An antibody Fv against a GYD domain protein

The binder covers a mostly helical surface of a GYD domain-containing protein from Kaistia, along with neighboring loops and strands. Small and greasy side chains mingle there with charged ones. Every structure and binding outcome here is computed, with no affinity measurement behind it.

Target: MRYLVRFEASNEAGSRIDRSAGGAEAAIGAILDLLKPETFYVSVFRRELFMIVNTDDLAVLSEATHLIQLAAGTSPDVTPIMTANEAMTILAPTIGNAVKAVQAMGL

Starting design: VH: QVQLVQSGAEVKKPGSSVKVSCKASGGSFRFSTISWVRQAPGQGLEWMGSIMTIFGRTNYAQKFQGRVTITADESTSTAYMELSSLRSEDTAVYYCARNYFFYQDHWGQGTLVTVSS VL: DIQMTQSPSSVSASVGDRVTITCRASQGIGIYLNWYQQKPGKAPKLLIYAASSLQSGVPSRFSGSGSGTDFTLTISSLQPEDFATYYCQQSYRGYTFGQGTKVEIK

The two are predicted to dock like this:
């Protein structure tokens, strides 16, 4: 399953724990090494990281959430996503089935 | 300046164990991953395992699973690699290395372990 | 574990030659492939990370390419100081190395 993992680093670096020289860079490196994203992007305007992670191992996502909390003092947004091709083959039938179910209820 | 200083050379008998230390200075030990790599005389590099220090999370190469134990002590900024049930083919130079993102950017000086009857 | 296979095992070449070393992964590893150089008695030195990104301070005659399962290191014009053994390493699941390629200067 593909996930969009997004988090924002605060200007105050919300964690009081370990912010020694190089600590933030080391923490970002550990996050990327743990998640092995297909791609990642950085927003220079909001100090945000966006990662596309393809994994079936929810334990890895849980560990990454803890690491992000310890390093950046924030909980990441984790959103299941799919490619356009996956969406066309999976979501279109699902939406149609949902419409039929609502119509059958007469509500 | 990241530095990794390993313990000294050791001579061991078959069937015994060896524990090699790797003291890190510079950078963040807490958020580091420390990898262990060995090289037998005239042979290639062989990754043994790694530890993510903040969680104590280890990942071992299948060949060493059950024989290798990697630990970290944050209070002393030191990682350890222990290899049990030693054989003569375990004679090698053992390196620790710091992962930077997903590659090893700094290496220790190496520790020669000789296993002889 | 992901197996890494390098080819050739060794190459004998002259200064100025183009040298190509290949590395194949037993399963897809994306771009999580690194190249190291090692000289006798020394720890390995990173040359290239993420398949094609040149490490700071590494000469531009070194280049890497590939993704997925097939990767290539190229030395465009071999220099005397390039006599060494070269290793690929996958960093997708663990950090396994290829068996190495020894480059000998004639």
């Amino acid at each position: 399953m593909r996930y969009l993992v997004r988090f924002e680093a605060s200007n105050e670096a919300g964690s009081r724990i370990d912010r020694s020289a190089g600590g933030a860079e080391a923490a970002i490196g550990a996050i990327l090494d743990l998640l092995k994203p297909e791609t990642f992007y950085v927003s220079v305007f909001r100090r945000e990281l966006f990662m596309i992670v393809n994994t079936d191992d929810l334990a890895v996502l849980s560990e990454a959430t803890h690491l992000i909390q310890l390093a950046a003092g924030t909980s990441p947004d984790v959103t299941p996503i799919m490619t356009a091709n996956e969406a066309m083959t999976i979501l279109a039938p699902t939406i149609g089935n949902a419409v039929k179910a609502v119509q059958a209820m007469g509500l | 300046q990241v530095q990794l200083v390993q313990s000294g050379a050791e001579v061991k008998k078959p069937g015994s164990s060896v524990k090699v230390s790797c003291k890190a200075s510079g950078g963040s030990f807490r958020f580091s991953t420390i990898s262990w790599v060995r090289q037998a005389p005239g042979q290639g590099l062989e990754w043994m395992g790694s530890i993510m220090t903040i969680f104590g999370r280890t990942n071992y190469a299948q060949k060493f699973q059950g024989r290798v134990t990697i630990t970290a002590d944050e209070s002393t900024s030191t990682a350890y690699m222990e290899l049990s049930s030693l054989r003569s083919e375990d004679t090698a130079v053992y390196y620790c290395a710091r992962n930077y993102f997903f590659y090893q950017d700094h290496w220790g000086q190496g520790t020669l372990v000789t296993v002889s009857s | 574990d992901i197996q890494m296979t390098q080819s050739p095992s060794s190459v004998s070449a002259s200064v100025g030659d183009r040298v190509t070393i290949t590395c194949r992964a037993s399963q897809g590893i994306g771009i999580y492939l690194n190249w190291y150089q090692q000289k006798p008695g020394k720890a390995p030195k990173l040359l290239i990370y993420a398949a094609s990104s040149l490490q700071s301070g590494v000469p531009s005659r070194f280049s890497g390419s590939g993704s997925g399962t097939d990767f290539t290191l190229t030395i465009s014009s071999l220099q005397p100081e390039d006599f060494a053994t070269y290793y690929c390493q996958q960093s997708y699941r663990g950090y396994t190395f290829g068996q190495g390629t020894k480059v000998e200067i004639k």

Numbering is sequential along each chain, not by an antibody scheme. Binder residues are marked heavy or light, and each step changes the incumbent, the best design so far.

1. After heavy Thr33Lys, Phe55Arg, Arg57Trp and Phe101Asn, does the binder bind more or less avidly? Less avidly, the prediction suggests, and it finds no reliable placement. In the incumbent's CDR-H2, heavy Phe55 rests on target Leu67 and Leu70, and heavy Arg57 forms a salt bridge with target Glu63. Heavy Phe101 lies against target Gly29 and Leu32. Giving up both rings and that charge pair probably costs too much.

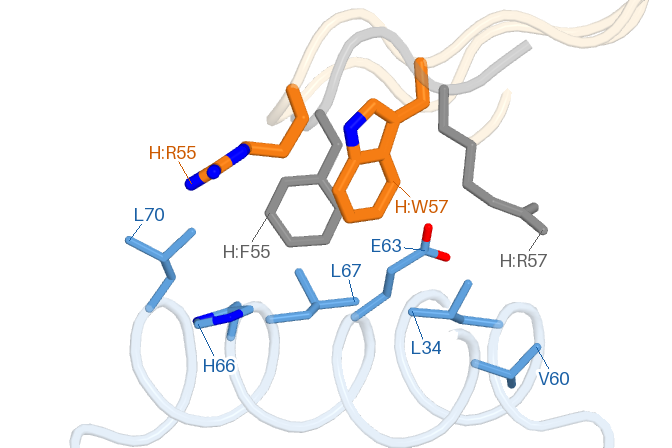
Heavy Phe55Arg and Arg57Trp near target Leu34, Glu63 and Leu67, with old side chains gray, new ones orange and target residues blue. Throughout, dashed lines are the polar contacts of just the one model drawn; the text counts only contacts that most of the models share.

2. What do heavy Thr53Pro with light Ile31Phe and Ser91Asp do to affinity? They raise predicted affinity, giving a new incumbent. Light Phe31 in CDR-L1 reaches target Glu38, where isoleucine made no lasting contact. Light Asp91 keeps the backbone hydrogen bond to target Lys36, whose charge may suit an acid nearby. Heavy position 53 stays off the target. No change can be credited alone.

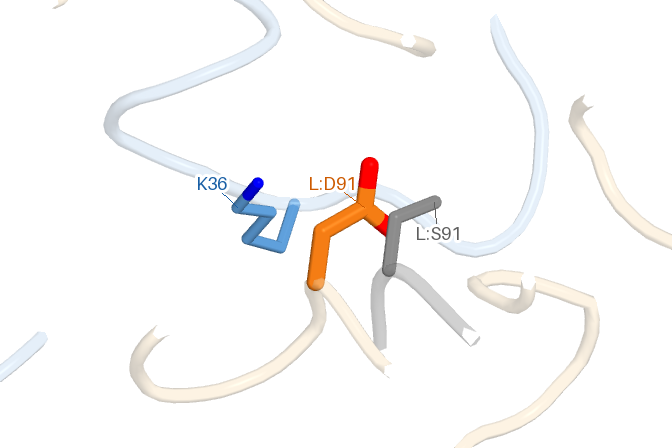
Light Ser91Asp beside target Lys36.

3. Would a variant with heavy Ser28Leu and Phe31Trp plus light Phe31Tyr and Tyr95Trp bind better or worse? About the same, as modelled, so the incumbent stays. Heavy Leu28 trades a hydrogen bond to the target Ala21 backbone for contact with Gly22. Heavy Trp31 covers target Ala26, Ala27 and Ala30 as phenylalanine does. Light Tyr31 gains a hydrogen bond to the target Pro37 backbone, while light Trp95 loses one to target Asp33. Gains and losses may cancel.

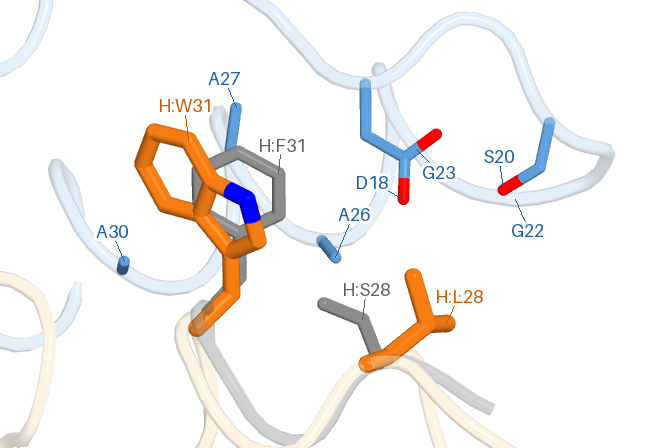
Heavy Phe31Trp and Ser28Leu near target Gly22, Ala26, Ala27 and Ala30.

4. After heavy Ser28Asn, Ser32Tyr and Met52Leu with light Tyr32Trp, is binding more or less avid? More avid, by prediction, and this becomes the incumbent. In CDR-H1, heavy Asn28 keeps the bond to target Ala21, and both it and heavy Tyr32 now touch target Ala26, whose small side chain allows a close approach. Light Trp32 still lies over target Lys36 and Pro37, though the bond to the Lys36 backbone goes. Heavy Leu52 makes less contact than methionine. Fuller cover of the helix plausibly outweighs these losses.

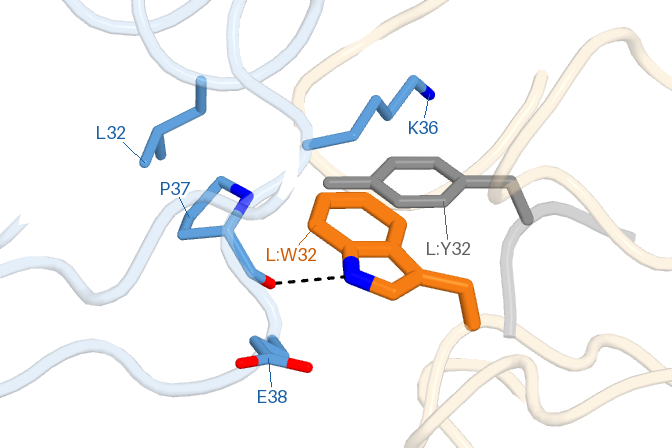
Light Tyr32Trp near target Leu32, Lys36, Pro37 and Glu38.

5. What do heavy Asn28Ser with light Trp32Tyr and Asp91Ser do to affinity? They lower the computed affinity. All restore starting residues. Heavy Ser28 only grazes the target, losing the bond to Ala21, while both light positions keep their contacts. Elsewhere, heavy Asn99 releases target Asp33 and light Arg93 releases target Asn54. At least one reverted residue evidently helps, though which is unresolved.

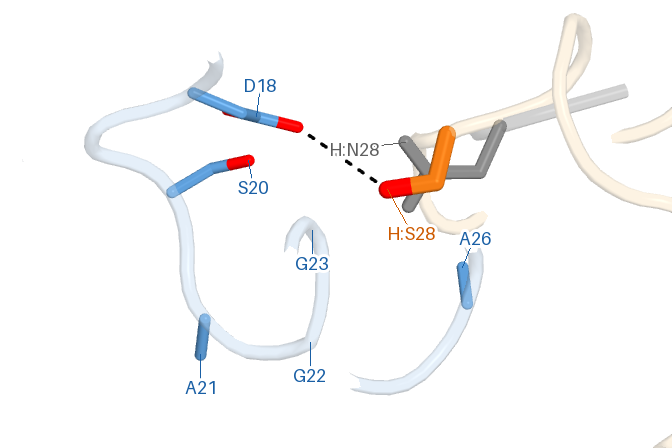
Heavy Asn28Ser near target Ala21, Gly22, Gly23 and Ala26.

6. Would heavy Asn28Ser and Phe31Tyr with light Arg93Leu bind better or worse? Far worse, in a prediction that cannot settle on an arrangement. Tyrosine brings a hydroxyl to the nonpolar patch at target Ala27 and Leu67, and leucine cannot make light Arg93's hydrogen bond to the target Asn54 backbone. Heavy Ser28 allows docking in step 5, so it is unlikely to be the whole cause.

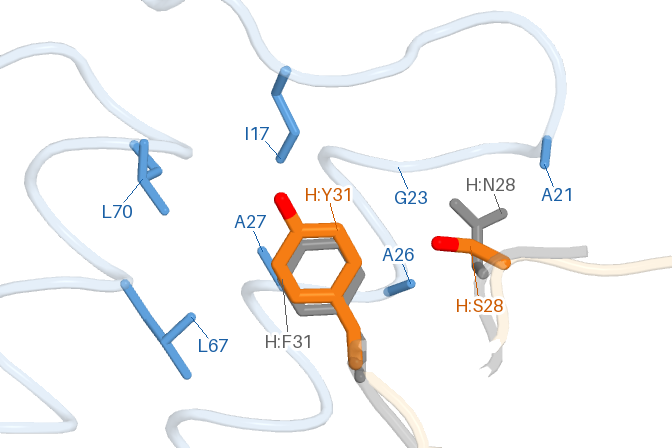
Heavy Phe31Tyr and Asn28Ser near target Ala21, Ala26, Ala27 and Leu67.

7. After heavy Phe31Tyr, Tyr32Ser and Tyr100Leu with light Tyr92Phe, is binding more or less avid? Less avid, the model says. Heavy Tyr31 stays on the patch but loses target Ala30, heavy Ser32 leaves target Ala26, and heavy Leu100 in CDR-H3 has no hydroxyl for target Glu25. Light Phe92 still leans on target Lys36. The damage therefore probably lies along the helix.

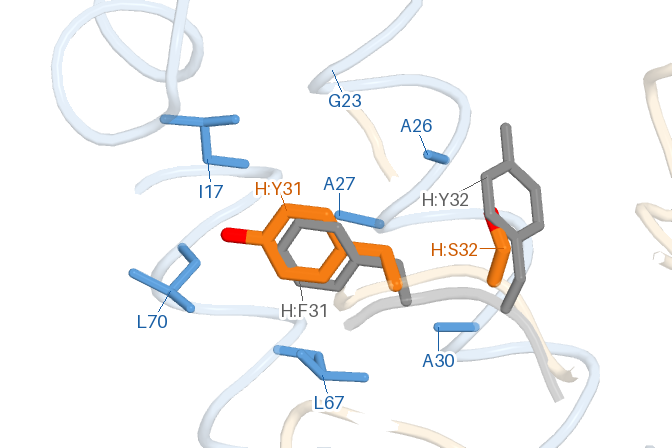
Heavy Phe31Tyr and Tyr32Ser near target Ala26, Ala27, Ala30 and Leu67.

8. What do heavy Arg57Ile and Tyr100Ala with light Tyr95Asn do to affinity? They lower predicted affinity sharply, and the binder shifts position. Heavy Arg57's salt bridges to target Asp57 and Glu63 vanish, as do the hydrogen bonds from heavy Tyr100 to target Glu25 and light Tyr95 to target Asp33. These shorter side chains apparently cannot serve the target's acids.

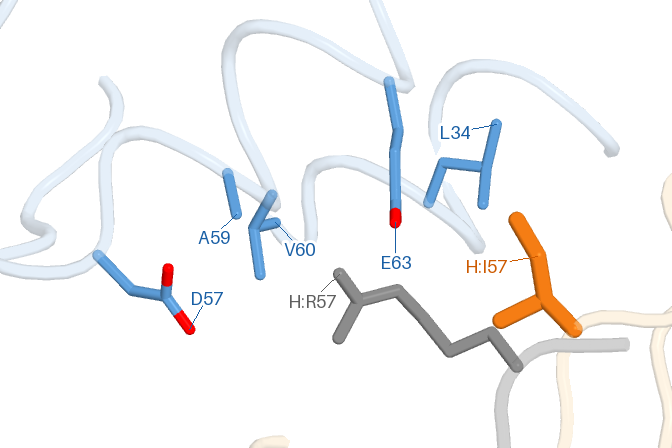
Heavy Arg57Ile near target Leu34, Asp57 and Glu63.

9. Would heavy Phe31Arg, Phe55Trp and Asn99Lys with light Asp91Glu bind better or worse? Much worse, as computed. Heavy Arg31 only brushes target Ala26, abandoning a patch ill suited to charge. Heavy Trp55 hydrogen-bonds to target Glu63 but stops covering His66 and Leu67. Heavy Lys99 loses target Asp33 despite their opposite charges, while light Glu91 keeps its backbone bond. Lost nonpolar contact is the likeliest explanation.

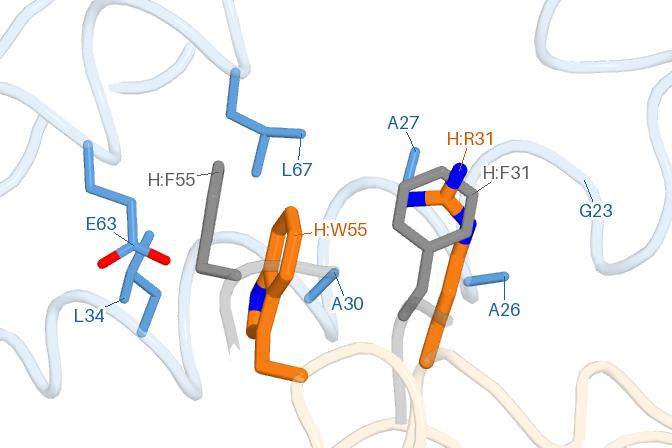
Heavy Phe31Arg and Phe55Trp near target Ala26, Ala30, Glu63 and Leu67.

10. After heavy Asn28Asp, Thr33Leu, Leu52Ala and Phe55Gly, is binding more or less avid? Far less avid, by prediction, with no dependable complex. Glycine removes the ring from target His66 and Leu67, and leucine cannot replace heavy Thr33's hydrogen bond to target Asp33. Aspartate lacks asparagine's amide donor, which may matter at target Ala21. Any of these could contribute.

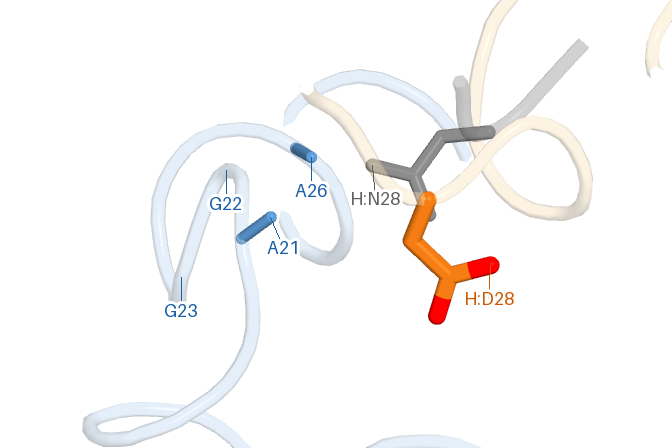
Heavy Asn28Asp near target Ala21, Gly22, Gly23 and Ala26.

11. What do heavy Asn28Met, Thr33Asn and Arg57Asn with light Phe31Asn do to affinity? Predicted affinity falls steeply, and the binder's placement becomes uncertain. Heavy Asn57 has neither arginine's charge nor its reach toward target Asp57 and Glu63. The bonds from heavy positions 28 and 33 are also at risk. Light Phe31 only skims the target in the incumbent, making it a weaker suspect.

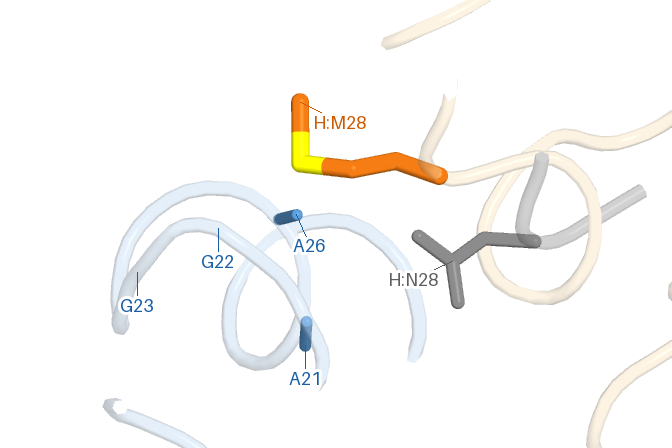
Heavy Asn28Met near target Ala21, Gly22, Gly23 and Ala26.

12. Would heavy Tyr32Glu and Tyr100Arg with light Asp91Asn bind better or worse? Worse, the calculation indicates. Heavy Glu32 hardly reaches target Ala26. Heavy Arg100 might seem a natural partner for target Glu25, yet it makes only glancing contact where tyrosine forms a hydrogen bond. Light Asn91 retains the backbone bond to target Lys36. The helix seems to favor the rings over charged replacements.

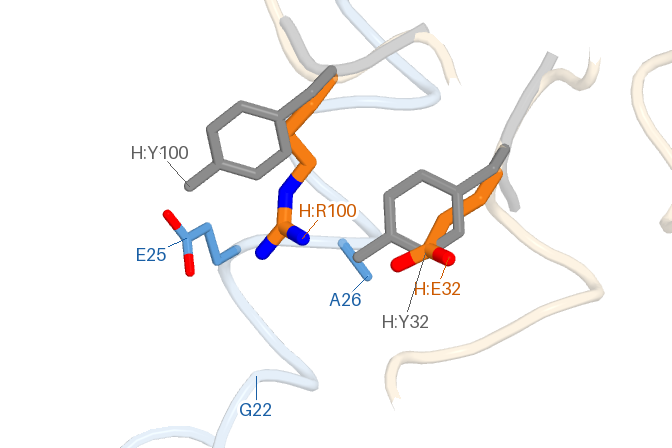
Heavy Tyr100Arg and Tyr32Glu near target Gly22, Glu25 and Ala26.

13. After heavy Phe31Met, Thr33Lys and Phe55Arg with light Arg93Asn, is binding more or less avid? Much less avid, as modelled, and no trustworthy arrangement emerges. Both rings touching target Leu67 are gone. Heavy Lys33 and Arg55 also appear in step 1, with similar disruption, suggesting that at least one fits poorly despite the nearby target acids.

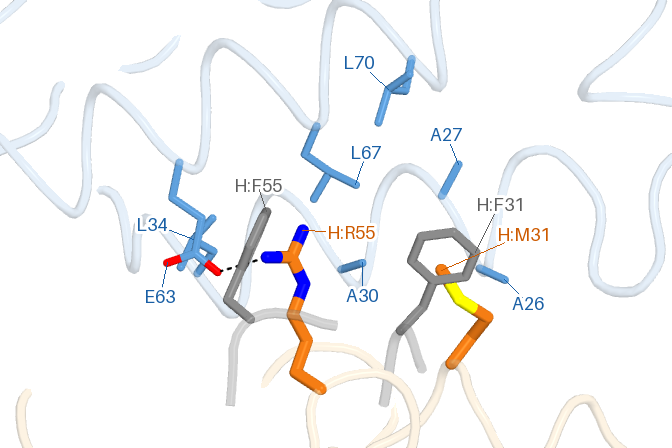
Heavy Phe31Met and Phe55Arg near target Ala30, Leu34, Glu63 and Leu67.

14. What do heavy Phe55Ile and Arg57Ala with light Arg93Ser do to affinity? They greatly lower predicted affinity, leaving the docking unresolved. Isoleucine is greasy but lacks phenylalanine's flat face for target His66 and Leu67. Alanine cannot form salt bridges, and serine probably falls short of target Asn54. Their separate costs cannot be told apart.

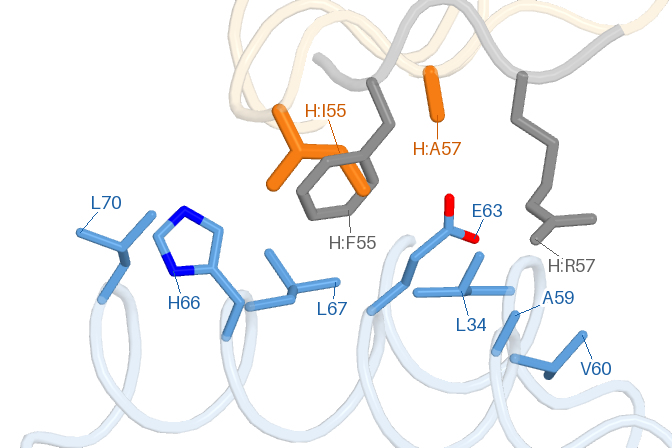
Heavy Phe55Ile and Arg57Ala near target Glu63, His66 and Leu67.

15. Would heavy Asn99Leu and Gln104Phe with light Gly30Phe and Ala51Ile bind better or worse? Better, by prediction, and the changes are kept. Heavy Leu99 replaces a hydrogen bond to target Asp33 with close packing, perhaps affordable because heavy Thr33 and light Tyr95 still bond to that acid. Light Phe30 gains target Glu38, and neighboring light Phe31 settles against target Glu38 and Thr39. Heavy Phe104 and light Ile51 make no lasting contact. The broader CDR-L1 footprint may explain the gain.

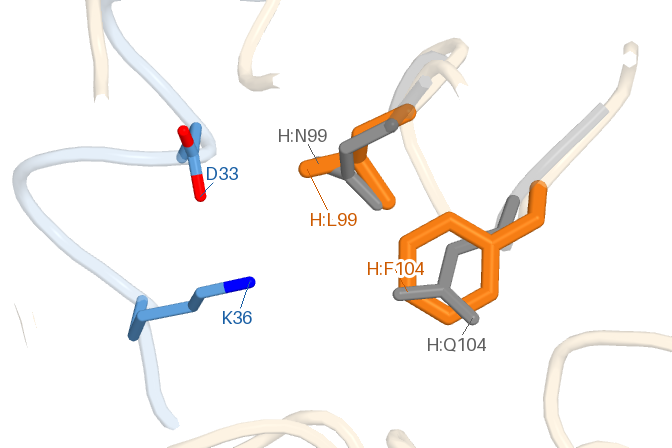
Heavy Asn99Leu and Gln104Phe with target Asp33 and Lys36.

The best design combines steps 2, 4 and 15. It is predicted to bind far better than the start, with moderate confidence in its interface.

Final design: VH: QVQLVQSGAEVKKPGSSVKVSCKASGGNFRFYTISWVRQAPGQGLEWMGSILPIFGRTNYAQKFQGRVTITADESTSTAYMELSSLRSEDTAVYYCARLYFFYFDHWGQGTLVTVSS VL: DIQMTQSPSSVSASVGDRVTITCRASQGIFFWLNWYQQKPGKAPKLLIYAISSLQSGVPSRFSGSGSGTDFTLTISSLQPEDFATYYCQQDYRGYTFGQGTKVEIK

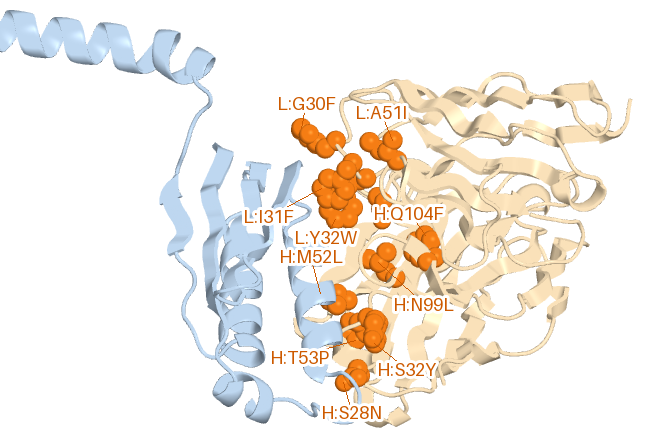
The final complex, with the target pale blue, the binder pale orange and side chains that differ from the start as orange spheres.

What does this target want? The predictions favor aromatic cover for its helices: heavy Phe31 over target Ala27, Ala30 and Leu67, heavy Phe55 over His66 and Leu67, heavy Tyr32 at Ala26, and heavy Phe101 at Gly29. They also favor rings at light positions 30 to 32, along target Lys36 to Phe40.

Polar partners appear to need the right reach: heavy Arg57 for target Asp57 and Glu63, heavy Tyr100 for Glu25, and heavy Thr33 and light Tyr95 for Asp33. Heavy Asn28 and light Arg93 secure the target backbone at Ala21 and Asn54, while light position 91 bonds to target Lys36 through its own backbone with every side chain tried.

Designs that put charge at heavy 31, 32 or 55, shrink heavy Phe55, replace heavy Arg57 or Tyr100, or swap in a base near a target acid all fare worse in the predictions. Because changes always come in groups, each of these preferences remains an inference.